Biochemist: The chemical problem is how to cover a largely greasy site, edged with charged side chains, without burying polar groups that have no partner. The target is the muscle-like fatty acid-binding protein from Schistocerca, and the binder is a 72-residue minibinder with three helices.

Target sequence: MSLEECVGLRYKLEKAADDNFDEIMGALGVNYVLRKLGNLVTPVMELLRDGDEWTVKVTMVVLNTVTTFRLGQEFDNVTPDGRRVKTTVTREGNKLFIVERGDKVFKSVLEFSPEELVTVGELDNIVCRRRYKVIK

Starting binder: SVSEKAMRRVIKRSFGENISEKDLELPLEIHKNFEKENGPKVFAEVEGMGKTEDQVAVVFLKKMLMKIASAQ

The predicted pose of the binder on its target:
């Protein structure tokens, strides 16, 4: 299955226990009370493409974050929480590999299919795997 | 400050109008804590913009969500 077949599909987080998301939020400095909100929300992800520009859109309730990039081209980015990072996104088949380099290195793999999106995020020695299901 | 009533309206609109009162308790409590720590900064950011009370509540909700969005 190609990554292009997944453009425009909307993927909603399927909540699961013991995915280490709370620990990732902790490592990013999210305080205890706010981490409870993070465990409550179920983001929707969408992959878009316009020529050589790819966009990952993450919708969290009323918040929409949009990150646009060209594969293999490092860009300066400010994370939603205000950290300045340098980001590079590469592709292998139906996978996007994202590296955010700031005070810490946050690595992510997004594996797209017509039925689901699986994300694996890594920060320090914490690995967080989450599954999103295609929604209407 | 943002009234609890305004935040309730925004949470219901954002999470779904059929959310139970029990399920509203957590995000309301989270907001109260967040506003205590961050309120002056947020109110300074929106000063003079003519926002309604509900629009200010949306700004607070977005700020709370932005803190966790980077973990996605």

Structural biologist: All the structures and binding effects here are computed, and only experiments could confirm them. Each candidate is made from the best design so far, the template, and compared with it.

Biochemist: What happens with I30→D, N33→Y, M66→W and I68→Y together?

Structural biologist: They are predicted to impair binding severely, so the template stays. In binder helix 2, I30 lies against target V33, K36 and L37, and N33 against V33. In helix 3, M66 meets target L63 and P80, while I68 meets M25, L37, G38 and M60. The candidate cannot be placed reliably. A charge on a greasy patch and crowding by aromatic rings are both plausible causes.

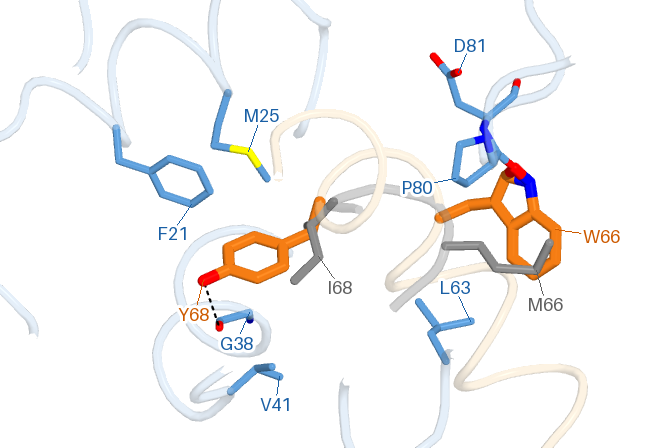
Binder I68→Y and M66→W, with old side chains gray, new ones orange and target residues, including M25, G38, L63 and P80, blue. Only one of the repeated predictions is pictured each time, with dashes for its possible hydrogen bonds; the text goes by what most predictions agree on, which may be fewer bonds.

Biochemist: And S70→P with A71→L?

Structural biologist: Predicted binding is essentially unchanged, and neither is kept. At the end of helix 3, S70 hydrogen-bonds to target D81, including its backbone; proline instead rests on target M25 and L28. Binder position 71 shifts from target F21 and M25 to F106, and binder I68 loses target M25 and G38. The new packing may simply offset what is given up.

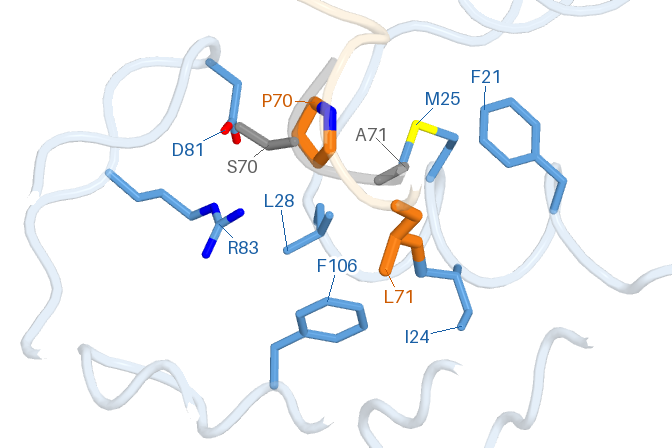
Binder A71→L and S70→P near target F21, M25, L28, D81 and F106.

Biochemist: How about V58→S and A69→L?

Structural biologist: That pair gives a predicted loss and is dropped. Both sit in helix 3, where V58 only grazes target V62 and A69 fits against target P80. The candidate's placement is uncertain. Leucine may need more room than alanine's spot offers, or serine may weaken the helix.

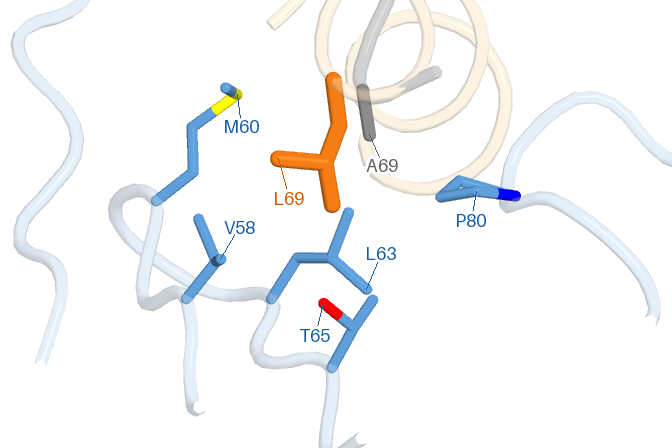
Binder A69→L with target M60, L63 and P80.

Biochemist: What do F34→M and L65→F do?

Structural biologist: They are predicted to impair binding, and the template stands. F34 in binder helix 2 covers target L34, whereas methionine finds no lasting partner. L65 in helix 3 touches target L37, M60, V61 and L63; phenylalanine trades M60 for V41. Contacts shift elsewhere too, with binder F15 losing target V41. Both replacements remain hydrophobic, which suggests that shape matters as well.

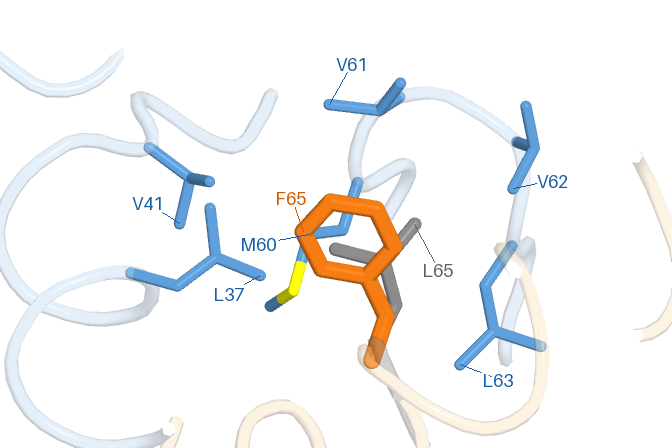
Binder L65→F among target L37, V41, M60, V61 and L63.

Biochemist: Suppose the replacements are L26→A, V58→M, L61→H and A69→V.

Structural biologist: Binding is expected to weaken, so none carries forward. Binder L26, in helix 2, leans on target K36. In helix 3, L61 and, faintly, V58 touch target V62, and A69 meets P80. No dependable arrangement emerges for the candidate. Removing two leucines could cost nonpolar contact, and valine suits a helix less than alanine does, but these effects cannot be separated.

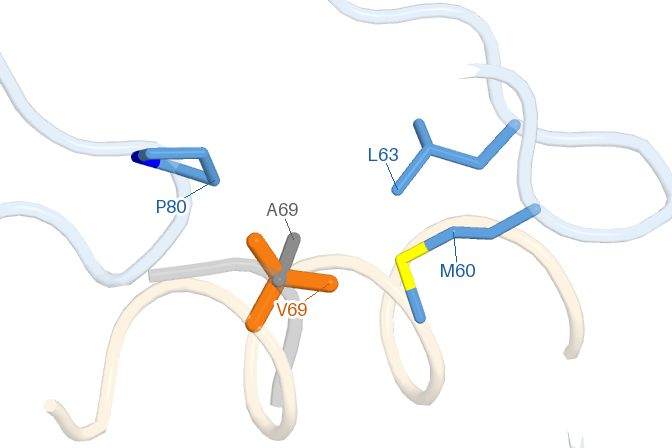
Binder A69→V, superimposed on the template's pose, beside target M60, L63 and P80.

Biochemist: What about I68→V alone?

Structural biologist: It is neutral in the predictions, and the template keeps isoleucine. Valine, one carbon shorter, retains target M25 and G38, gives up L37 and M60, and picks up L34. A smaller branched hydrophobe apparently serves about equally well against these target helices.

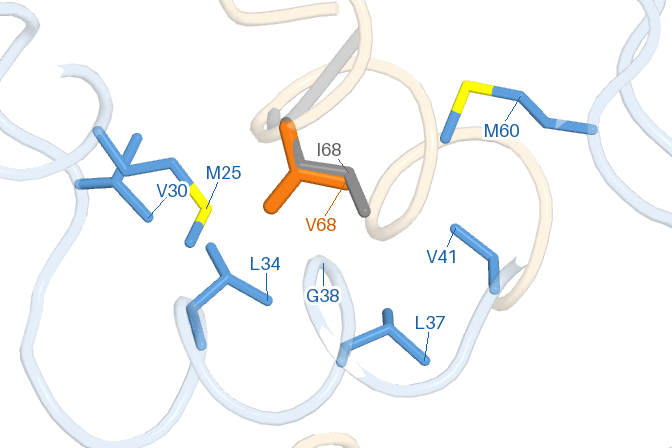
Binder I68→V with target M25, L34, L37, G38 and M60.

Biochemist: What follows from combining L61→I, M66→I, I68→A and A71→W?

Structural biologist: The result is a large predicted loss, leaving the template as it is. All four lie in binder helix 3, where L61 normally meets target V62, M66 meets L63 and P80, I68 covers the patch around G38, and A71 fits against F21 and M25. How this candidate would sit on the target is unclear. Alanine at 68 may leave a gap, and tryptophan at 71 may be too bulky, but no replacement can be singled out.

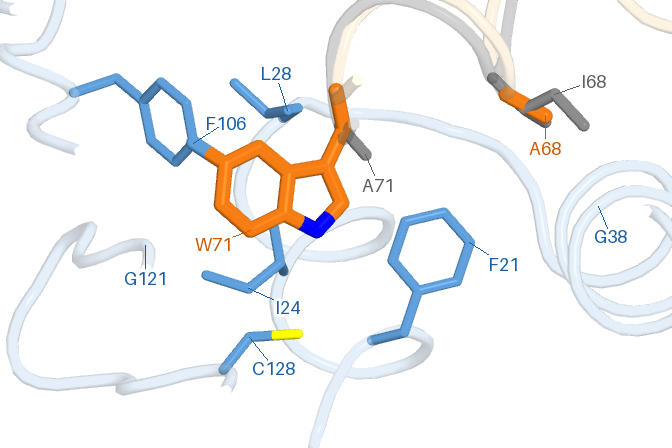
Binder A71→W and I68→A near target F21, I24, L28, G38 and F106.

Biochemist: And a charge reversal, E37→K?

Structural biologist: Modelled binding stays about level, so it is not adopted. Either side chain at this helix 2 position merely brushes target N31, which probably leaves its charge little to act on.

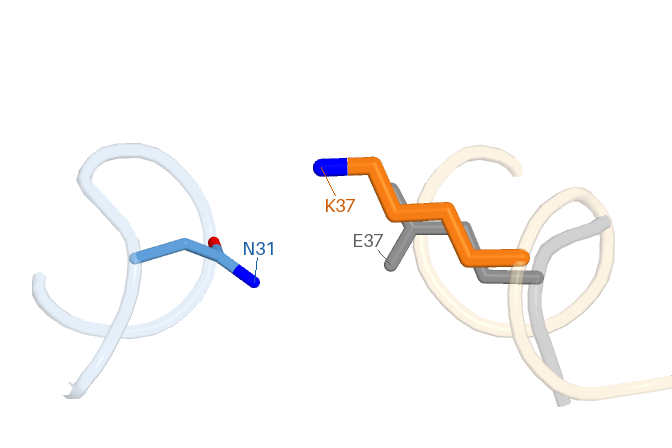
Binder E37→K next to target N31.

Biochemist: How does S14→T with K62→E fare?

Structural biologist: The predicted loss is large, and both are discarded. S14 in binder helix 1 skims target V61 and V62, while K62 in helix 3 lies on V62, presumably using its hydrocarbon stem. Glutamate would bring a charge nearer that greasy loop, and threonine adds a branch beside it. Without a trustworthy pose, though, the contacts do not explain so big an effect.

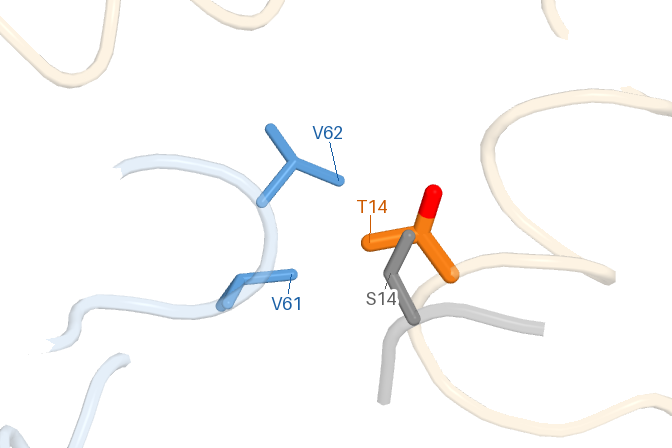
Binder S14→T beside target V61 and V62.

Biochemist: What comes of K51→L and Q72→F?

Structural biologist: They are predicted to improve binding, and this candidate becomes the template. Binder loop position 51 has no stable target contact before or after. The terminal Q72 touches target F21, P43 and M60 and hydrogen-bonds to R130. Phenylalanine gives up that bond, keeps the packing and adds target L13 and V41. Meanwhile binder A69 reaches target M60, and the hydrogen bond to target D81's backbone passes from binder S70 to M66's backbone. A ring filling a nonpolar pocket is the likely explanation, although the replacements are not tested apart.

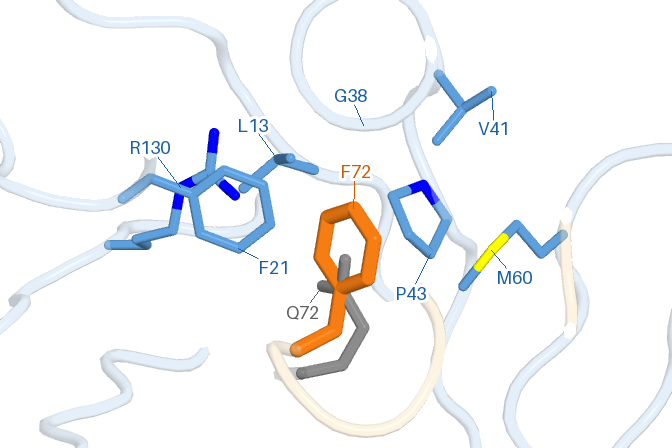
Binder Q72→F among target L13, F21, V41, P43, M60 and R130.

Biochemist: What about D23→N, E47→K, M66→Q and I68→V?

Structural biologist: Together they bring a predicted gain, and all four enter the template. In helix 2, N23 settles on target L40, where aspartate has no steady partner. Binder loop position 47 stays out of regular contact. Binder Q66 keeps target L63 but loses P80 and the bond to D81's backbone, which binder S70 regains. V68 holds target M25, L34 and G38 while releasing L37 and M60. Since that valine is neutral on its own in the starting design, the gain may come from the others or from the combination.

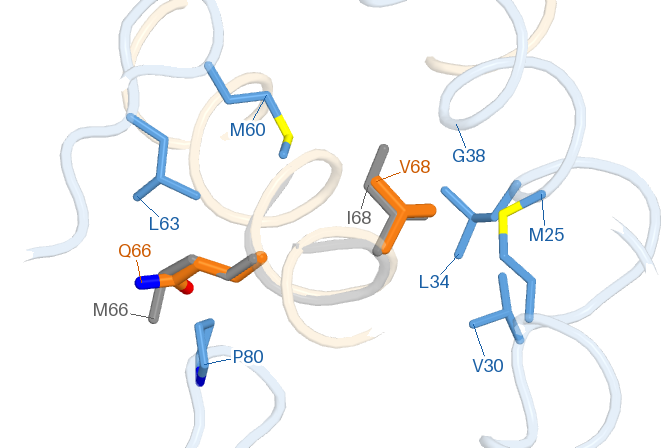
Binder I68→V and M66→Q with target M25, L34, G38, L63 and P80.

Biochemist: And E35→V with A71→V?

Structural biologist: Predicted binding falls sharply, and the template is retained. Position 35 in helix 2 makes no persistent target contact either way. Binder V71 keeps alanine's partners, target F21 and M25, and adds I24 and L28, so the contacts alone do not explain the loss. Perhaps valine crowds this spot, or two beta-branched residues strain their helices.

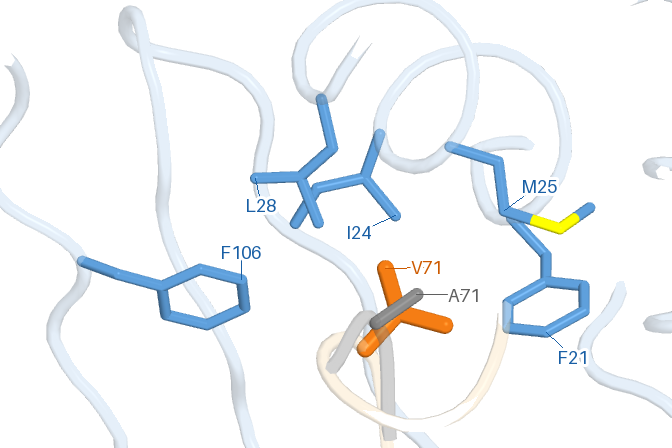
Binder A71→V among target F21, I24, M25 and L28.

Biochemist: What does P27→L do by itself?

Structural biologist: It is predicted to improve binding greatly, and it joins the template. Both residues touch target L40, so no new partner accounts for it. Proline lacks the backbone NH that helices use for hydrogen bonding, and I infer that leucine steadies binder helix 2, covers target L40 more fully, or both.

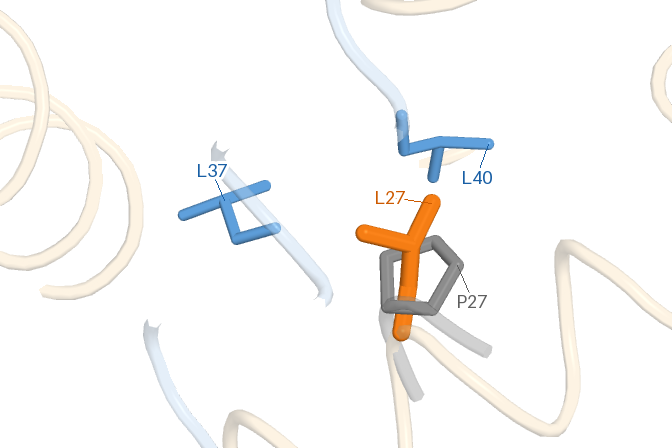
Binder P27→L with target L37 and L40.

Biochemist: How about N33→L and L65→R?

Structural biologist: A large predicted loss rules that pair out. Binder N33 rests on target V33, and L65 nestles among target L37, M60, V61 and L63. The candidate has no convincing bound arrangement. Arginine's charge in that hydrophobic cluster is the natural suspect, though the replacement at 33 could contribute.

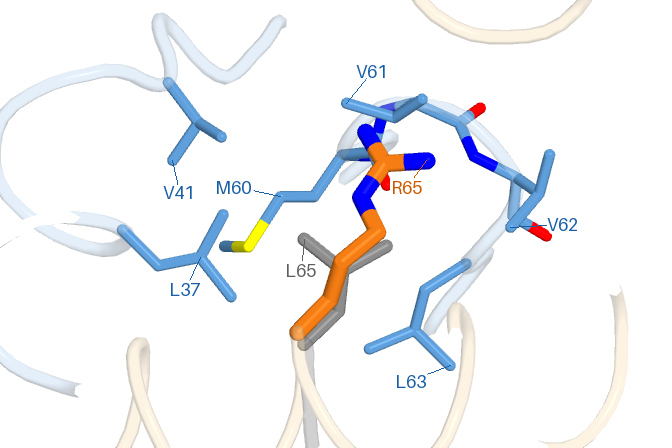
Binder L65→R, overlaid on the template's pose, among target L37, M60, V61 and L63.

Biochemist: And I30→G?

Structural biologist: This single replacement is predicted to impair binding heavily, so isoleucine stays. It spans target V33, K36 and L37, whereas glycine scarcely reaches V33. Binder L26 also loses target K36, although binder L27 gains L37. Glycine removes a nonpolar side chain from between the two helices and probably loosens helix 2 as well.

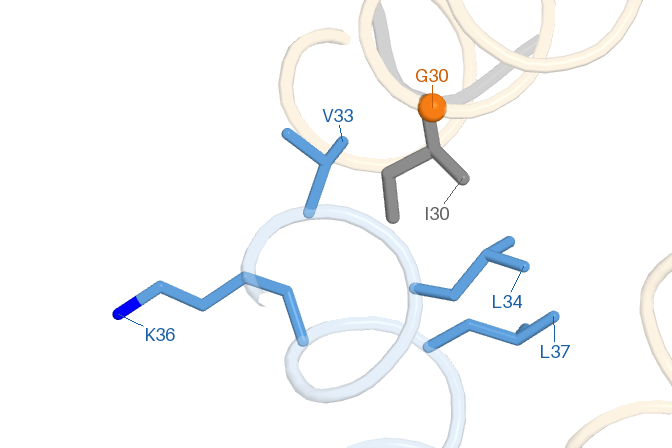
Binder I30→G facing target V33, L34, K36 and L37.

Biochemist: What happens with K62→L and V68→T?

Structural biologist: Modelled binding weakens, and neither is taken up. Binder L62 keeps target V62 and adds L63. V68, which in this template touches target M25, L34, L37 and G38, retains only G38 as threonine. The two are similar in shape, so a hydroxyl in place of a methyl plausibly suits this oily patch poorly, though position 62 may share the blame.

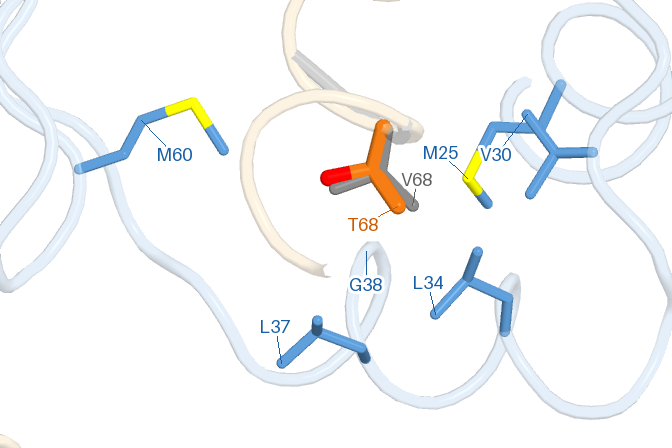
Binder V68→T with target M25, L34, L37 and G38.

Biochemist: Which design comes out best overall?

Structural biologist: The one carrying D23→N, P27→L, E47→K, K51→L, M66→Q, I68→V and Q72→F. It shows a large predicted gain over the start, and its interface is modelled with confidence.

Its sequence: SVSEKAMRRVIKRSFGENISEKNLELLLEIHKNFEKENGPKVFAEVKGMGLTEDQVAVVFLKKMLQKVASAF

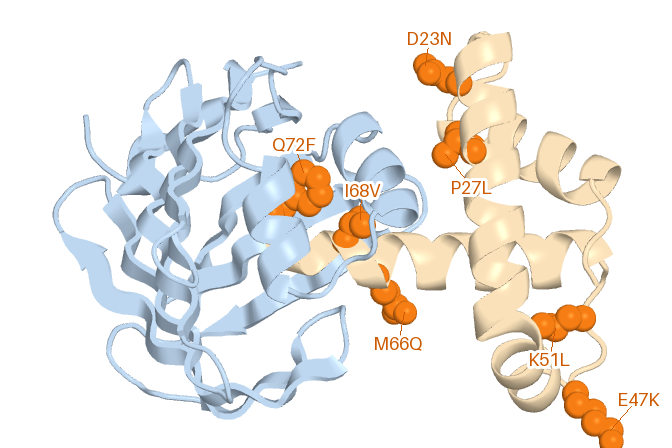
The whole final complex, with the target pale blue, the binder pale orange and side chains that differ from the start as orange spheres.

Biochemist: So what does this target want from a binder?

Structural biologist: The predictions favor well-fitted nonpolar side chains on regular helices. On binder helix 2, that means leucine at 27 against target L40 and isoleucine at 30 against target V33, K36 and L37, both supported by single replacements. On helix 3, they favor leucine at 65 for the cluster around target M60, and valine or isoleucine at 68 against target M25 and G38. Phenylalanine at binder 72 appears to suit the pocket by target L13 and F21, while binder S70 supplies hydrogen bonds to target D81 that may be exchangeable for packing.

They disfavor glycine at binder 30 and proline at 27. Less certainly, because those replacements come in groups, they favor keeping lysine at 62 and alanine at 69, and avoiding charge at 30 or 65, a polar or very differently sized residue at 68, and valine or tryptophan at 71, where leucine is tolerated alongside proline at 70.